A tryptophan, flanked by two isoleucines on a β-strand, marks the binding site on the target, a bacterial DUF1653 domain-containing protein. The binder is a 76-residue minibinder. All structures and binding effects here come from computed models of the complex, not from measurement.

Target sequence: MGEKKLGKYIHYKGNLYEIIAFGKHSENLEDMVIYKALYESEEFGKDMIWIRPEKNFFEMVEINGIKKARFTFLE

Starting binder: DEEEEKEIKAAKKIALAVVRLLLKKAGIKNVMLVVSHNRSPKTGILSFKIEVFDAKTGKKIKEYRFFFADPDYPLQ

Backbone model:
């Protein structure tokens, strides 16, 4: 699928991330995306690695009446 | 209690698998990993801290932090 690629993504709020791996949740077998923040957060620090369901990562969200990708592929 | 322990165990396995991949890519071998977890009382986000130590010297090489996203958390 052209949407499921390792590499850099921009979140609809403008923060940059990089998908570094895909995996599977061992208990419920849900497909997961492992991605790294390319910015520093005061609350969570730097080098944050985030994990969320793949379906949720690639879904559309509605922002001010406009549907946008939660994450958009950059490179 | 039992559901929480299962969630933590499964999430820990994912975090450790990622750390091993990252260490392999960095060419870092012969390490000891120390894992701890926390659930934020403010956000409910489950996180892991994985500290990497040189197995020969015992010195800390680096640290990884993992966060399991909550769909309702506004930063995601």
């Amino acid at each position: 699928m052209g949407e499921k690629k390792l590499g850099k993504y921009i979140h609809y709020k403008g923060n940059l991330y990089e998908i570094i791996a895909f995996g599977k949740h061992s208990e419920n077998l849900e497909d997961m995306v492992i991605y790294k923040a390319l910015y520093e957060s005061e609350e969570f620090g730097k080098d944050m690695i985030w994990i969320r369901p793949e379906k949720n990562f690639f879904e559309m969200v509605e922002i001010n009446g406009i549907k946008k990708a939660r994450f958009t592929f950059l490179e | 209690d039992e559901e929480e322990e299962k969630e933590i165990k499964a999430a820990k396995k994912i975090a450790l698998a990622v750390v091993r991949l990252l260490l392999k890519k960095a060419g870092i071998k012969n390490v000891m990993l120390v894992v701890s977890h926390n659930r934020s009382p403010k956000t409910g986000i489950l996180s892991f801290k994985i500290e990497v130590f040189d197995a020969k010297t015992g010195k800390k090489i680096k640290e990884y932090r993992f966060f399991f996203a909550d769909p309702d958390y506004p930063l995601q």

The tryptophan is target W50, and binder I45, F67 and Q76 initially rest against it. The binder's third strand pairs with the backbone of target I49 and I51, while A10, I14 and V18 on its first helix meet target E27, H25 and I34, respectively.

## Candidate 1: I14R and Y73W

Together, I14R and Y73W are computed to be unfavorable relative to the starting design. Binder I14 lies against target H25, whereas loop residue Y73 has no stable partner. The candidate cannot be placed reliably on the target. A charged arginine may suit the helix contact poorly, but its effect cannot be separated from that of Y73W.

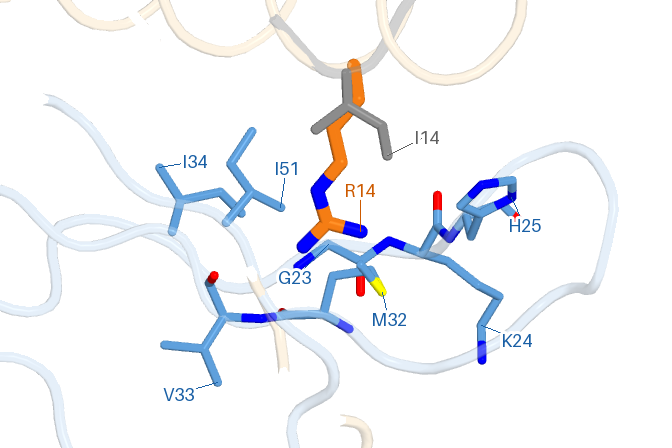
I14R overlaid on the earlier pose, with the old side chain gray, the new one orange, and target residues, including H25, I34 and I51, blue. Here and below, any dashes link polar atoms that lie close in one sampled model; only those that persist from model to model count as bonds in the text.

## Candidate 2: R65Q, F68A and L75M

The combination of R65Q, F68A and L75M is also computed to be unfavorable. In the starting binder, R65 pairs with the backbone of target I49, F68 covers target I51, and L75 grazes target H11 and K13. No dependable binding mode emerges, possibly because alanine removes nonpolar surface from the pairing strand.

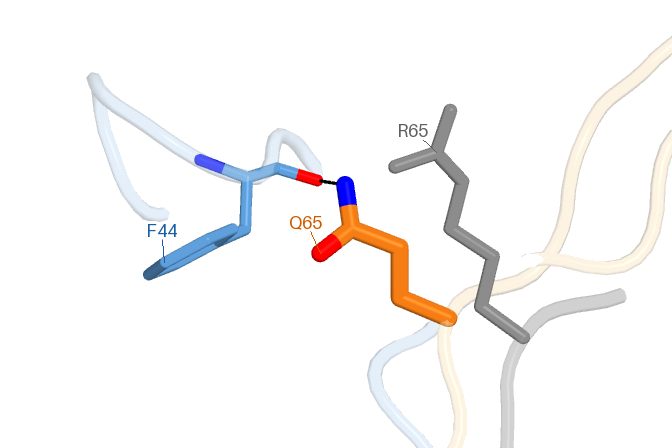
Binder R65Q beside target F44.

## Candidate 3: A10R and V18F

Two helix edits, A10R and V18F, are computed to be unfavorable, so the starting design stays. The original side chains contact target E27 and I34, respectively. Although arginine could in principle pair with the glutamate, both replacements are much larger and may crowd the helix face. The modelled placement is too uncertain to confirm this.

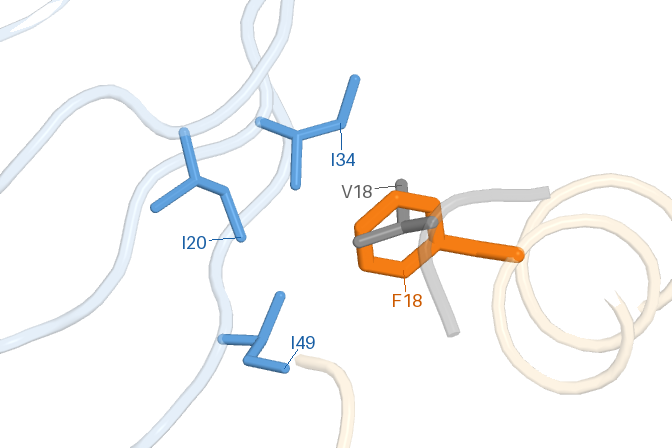
Binder V18F with target I20, I34 and I49.

## Candidate 4: Q76N

On its own, Q76N is computed to be strongly favorable. The binder's terminal glutamine touches only target W50. Asparagine also lies against target Y17 and Y35 and hydrogen-bonds to Y35 and R52, while binder L75 settles onto target F44 and W50, and binder A10 reaches target H25. The shorter amide appears to seat the tail in an aromatic pocket that offers polar partners. This becomes the best design so far.

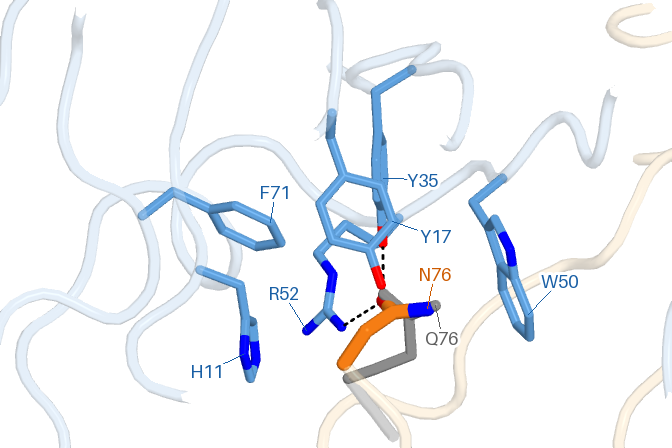
Binder Q76N among target H11, Y17, Y35, W50, R52 and F71.

## Candidate 5: I14T, F68L and L75V

Adding I14T, F68L and L75V is computed to be strongly unfavorable. Each edit shrinks a nonpolar binder residue at the interface: I14 on target H25 and I51, F68 on I51, and L75 on F44 and W50. Their combined loss of packing is a plausible cause, though the candidate yields no trustworthy complex to inspect.

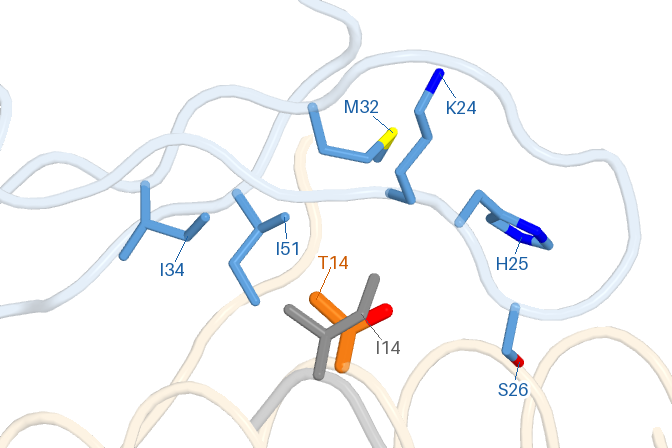
Binder I14T near target H25, M32, I34 and I51.

## Candidate 6: A69V and P71G

The pair A69V and P71G is computed to be favorable, and both edits are carried forward. On the binder's third strand, valine keeps alanine's contacts with target W50 and R52 and its backbone pairing with I51. In the following loop, proline only brushes the target, whereas glycine makes backbone hydrogen bonds to target R52 and N56. Binder D72 gains a salt bridge to target R70, and binder F66 and D70 gain contacts with target I51 and P53. Glycine's flexibility may let the loop approach more closely, but valine may also contribute.

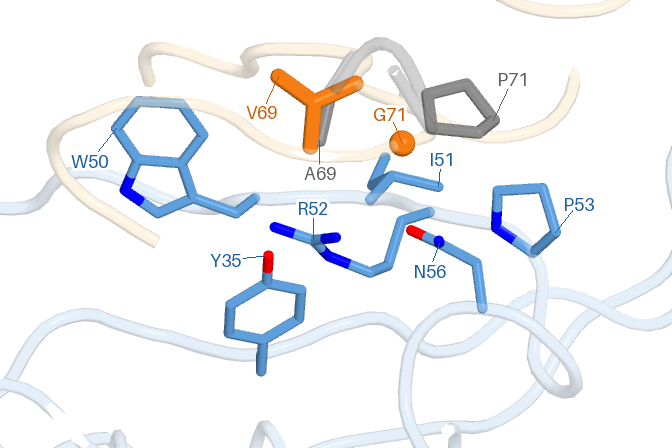
Binder A69V and P71G with target W50, I51, R52, P53 and N56.

## Candidate 7: D70T

D70T is computed to be neutral and is not kept. The binder's loop aspartate rests on target P53, which threonine only skims. New hydrogen bonds from binder D72 to target Y12 and from the binder Y73 backbone to target K13 may offset that loss.

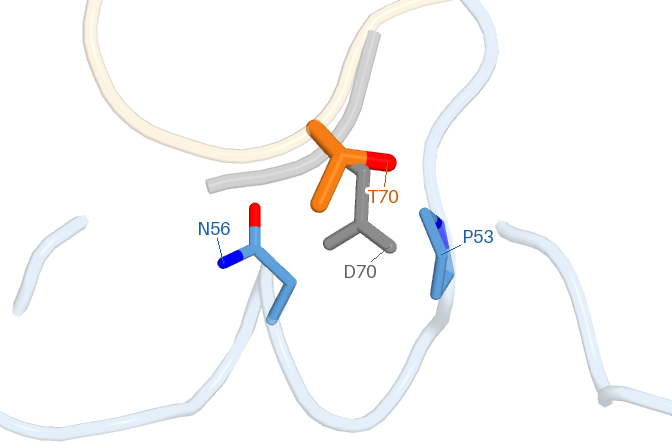
Binder D70T beside target P53 and N56.

## Candidate 8: F68W and N76R

With F68W and N76R, the result is computed to be strongly unfavorable. Binder W68 keeps the contact with target I51 and extends to H25 and M32, while the helix contacts shift, with binder A10 leaving target E27 and binder I14 leaving H25. Binder R76 gives up the pocket lined by target H11, Y17, Y35, W50 and R52 for a hydrogen bond to target S41. Arginine is probably too long for the pocket and may be repelled by R52, although the disturbed helix could matter too.

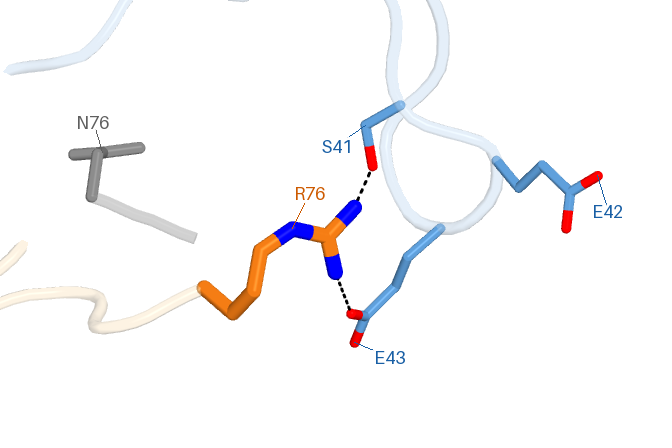
Binder N76R near target S41, E42 and E43, with the old binder overlaid on the new pose.

## Candidate 9: L75F

The edit L75F is computed to make no appreciable difference, and leucine stays. Both binder residues lie against target F44 and form a backbone hydrogen bond to target Y17, with phenylalanine adding one to target N15. This tail position seems to accept either large nonpolar side chain.

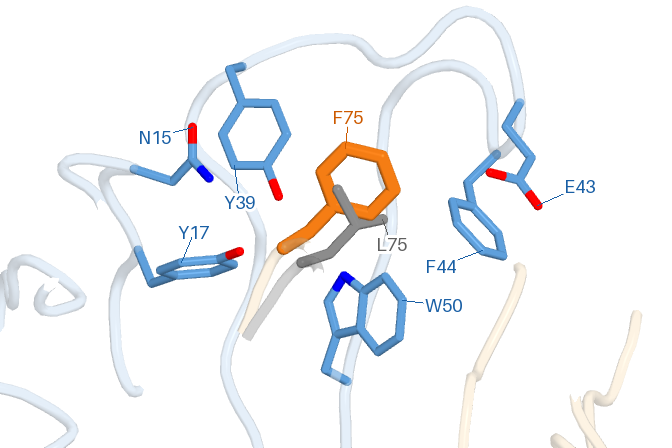
Binder L75F with target N15, Y17, F44 and W50.

## Candidate 10: I14F, F66H and F67M

Combining I14F, F66H and F67M is computed to be strongly unfavorable. In the best design so far, binder I14 contacts target H25, I34 and I51, binder F66 covers target I49 and I51, and binder F67 sits against target F44, M48 and W50. The candidate has no well-defined position on the target. Added bulk, added polarity and a lost ring could each disrupt this largely nonpolar core.

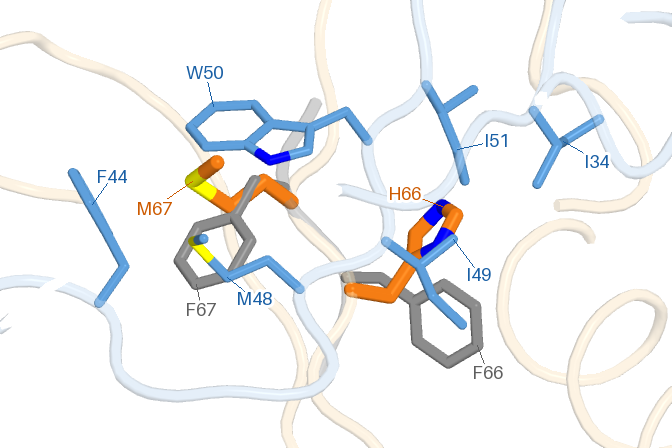
Binder F67M and F66H overlaid on the earlier pose, with target F44, M48, I49, W50 and I51.

## Candidate 11: V18M, V69L and D70V

V18M, V69L and D70V are likewise computed to be strongly unfavorable. Beforehand, binder V18 meets target I34, V69 meets target W50 and R52, and D70 meets target P53. The longer side chains at 18 and 69 may not fit, but without a reliable model of the complex the cause remains open.

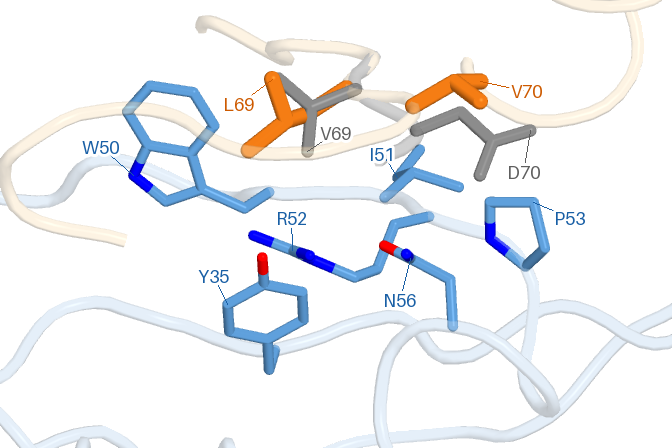
Binder V69L and D70V with target W50, I51, R52 and P53.

## Candidate 12: I14F

Taken alone, I14F is computed to be unfavorable. The ring keeps isoleucine's partners and adds target G23, K24 and M32, but binder A10 loses target H25 and binder L22 loses target I20. The larger residue apparently gains local contact at the expense of the rest of the helix. The penalty is smaller than in candidate 10, suggesting that one or both strand edits there did further harm.

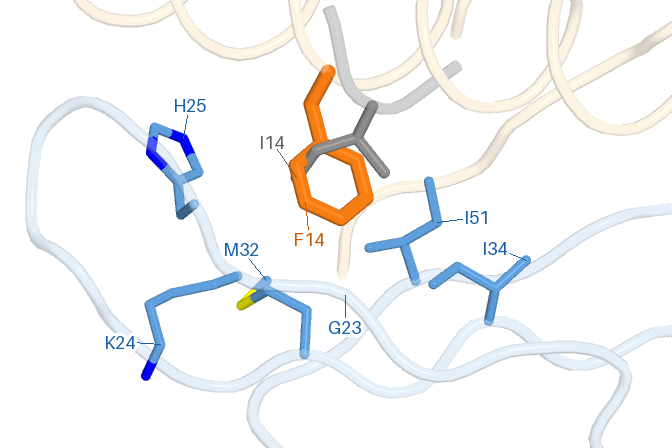
Binder I14F among target G23, K24, H25, M32, I34 and I51.

## Candidate 13: L22S, Y64L and F66Y

The set L22S, Y64L and F66Y is computed to be strongly unfavorable. Binder S22 loses leucine's contact with target I20, and L64 loses a marginal one with target I49. Binder Y66 stays on target I49 and I51, where its hydroxyl may be poorly accommodated. Binder Y73 gains target W50, but binder K6 and I14 lose target E27 and I34. The helix seems less well seated, though no single edit can be blamed.

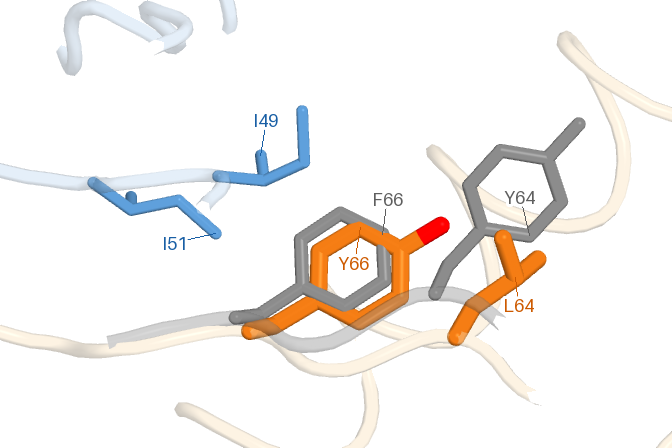
Binder F66Y and Y64L beside target I49 and I51.

## Candidate 14: K59E, R65N and N76Q

Together, K59E, R65N and N76Q are computed to be favorable, and all are carried forward. Binder loop position 59 has no lasting target contact before or after. Binder N65 keeps the backbone pairing with target I49 but loses arginine's hydrogen bond to the target F44 backbone. Binder Q76 retains asparagine's pocket contacts except target F71. Elsewhere, binder I45 meets target F44, binder D70 and Y73 gain hydrogen bonds to target N56 and K13, and binder L22 leaves target I20.

The gain cannot be assigned to one edit. Notably, glutamine now fills a pocket that it scarcely engaged at the start, perhaps because the intervening edits have repositioned the tail.

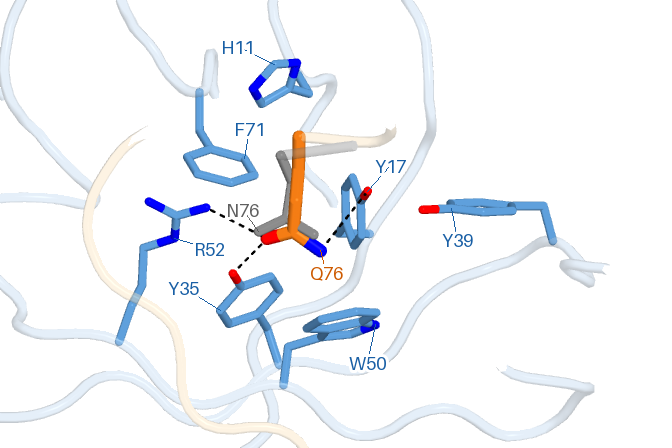
Binder N76Q among target H11, Y17, Y35, W50 and R52.

## Candidate 15: F68I and Y73F

The effect of F68I with Y73F is computed to be neutral, and neither is kept. Binder I68 still covers target I51, so a ring seems dispensable there. Binder F73 exchanges a backbone hydrogen bond to target K13 for contact with target W50. Other changes may balance out, as binder E7 gains a hydrogen bond to target H25 while binder D70 and L75 lose theirs to target N56 and N15.

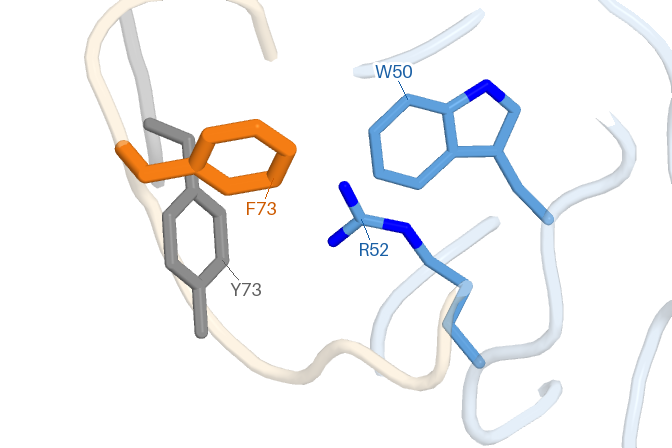
Binder Y73F with target W50 and R52.

## Candidate 16: K42F

K42F is computed to leave binding essentially unchanged and is not adopted. The binder's loop lysine only grazes target E43, and phenylalanine finds no regular partner, as expected of a peripheral position. A new hydrogen bond from binder E7 to target H25 brings no evident benefit.

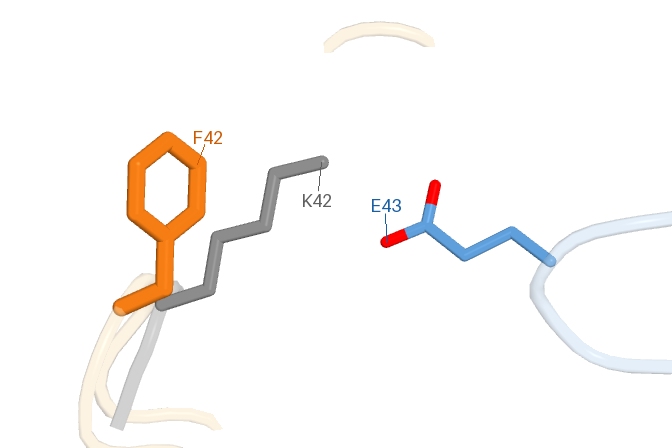
Binder K42F beside target E43.

## The resulting design and the target's preferences

Candidate 14 is the best design overall and is computed to be strongly favorable relative to the start. It carries K59E, R65N, A69V and P71G, with position 76 restored to glutamine.

Final binder: DEEEEKEIKAAKKIALAVVRLLLKKAGIKNVMLVVSHNRSPKTGILSFKIEVFDAKTGEKIKEYNFFFVDGDYPLQ

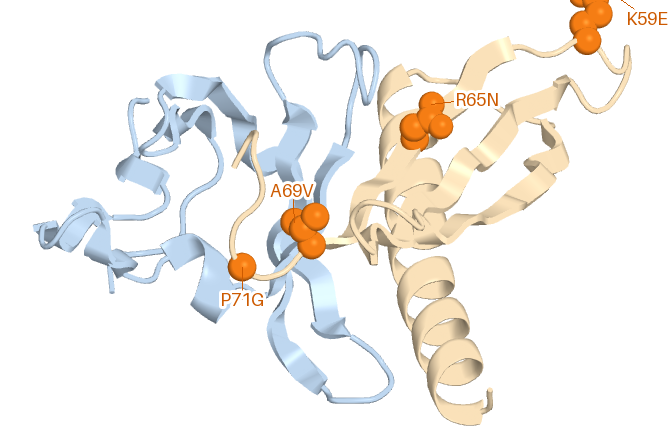
The final complex, with the target pale blue, the binder pale orange, and side chains that differ from the start as orange spheres.

The predictions favor a binder strand that pairs with target I49 and I51 through the backbone at positions 65, 67 and 69, supported by nonpolar side chains. These are phenylalanine at 66 and 67, phenylalanine or isoleucine at 68, and a compact valine at 69, with 67 and 69 meeting target W50. On the binder helix, they favor small or branched nonpolar residues, A10, I14 and V18, against target H25, E27, I34 and I51.

Beyond the strand, the favored binder loop has glycine at 71, aspartate at 72 opposite target R70, and leucine or phenylalanine at 75 on target F44. It ends in a neutral amide at 76, hydrogen-bonded to target Y17, Y35 and R52. Seating that amide appears to matter more than whether it is asparagine or glutamine.

The predictions argue most directly against phenylalanine at binder position 14. With less certainty, because these edits come only in combinations, they also disfavor arginine at 76, bulkier residues at 10 and 18, leucine at 69, more polar residues at 14, 22 and 66, and loss of the ring at 67.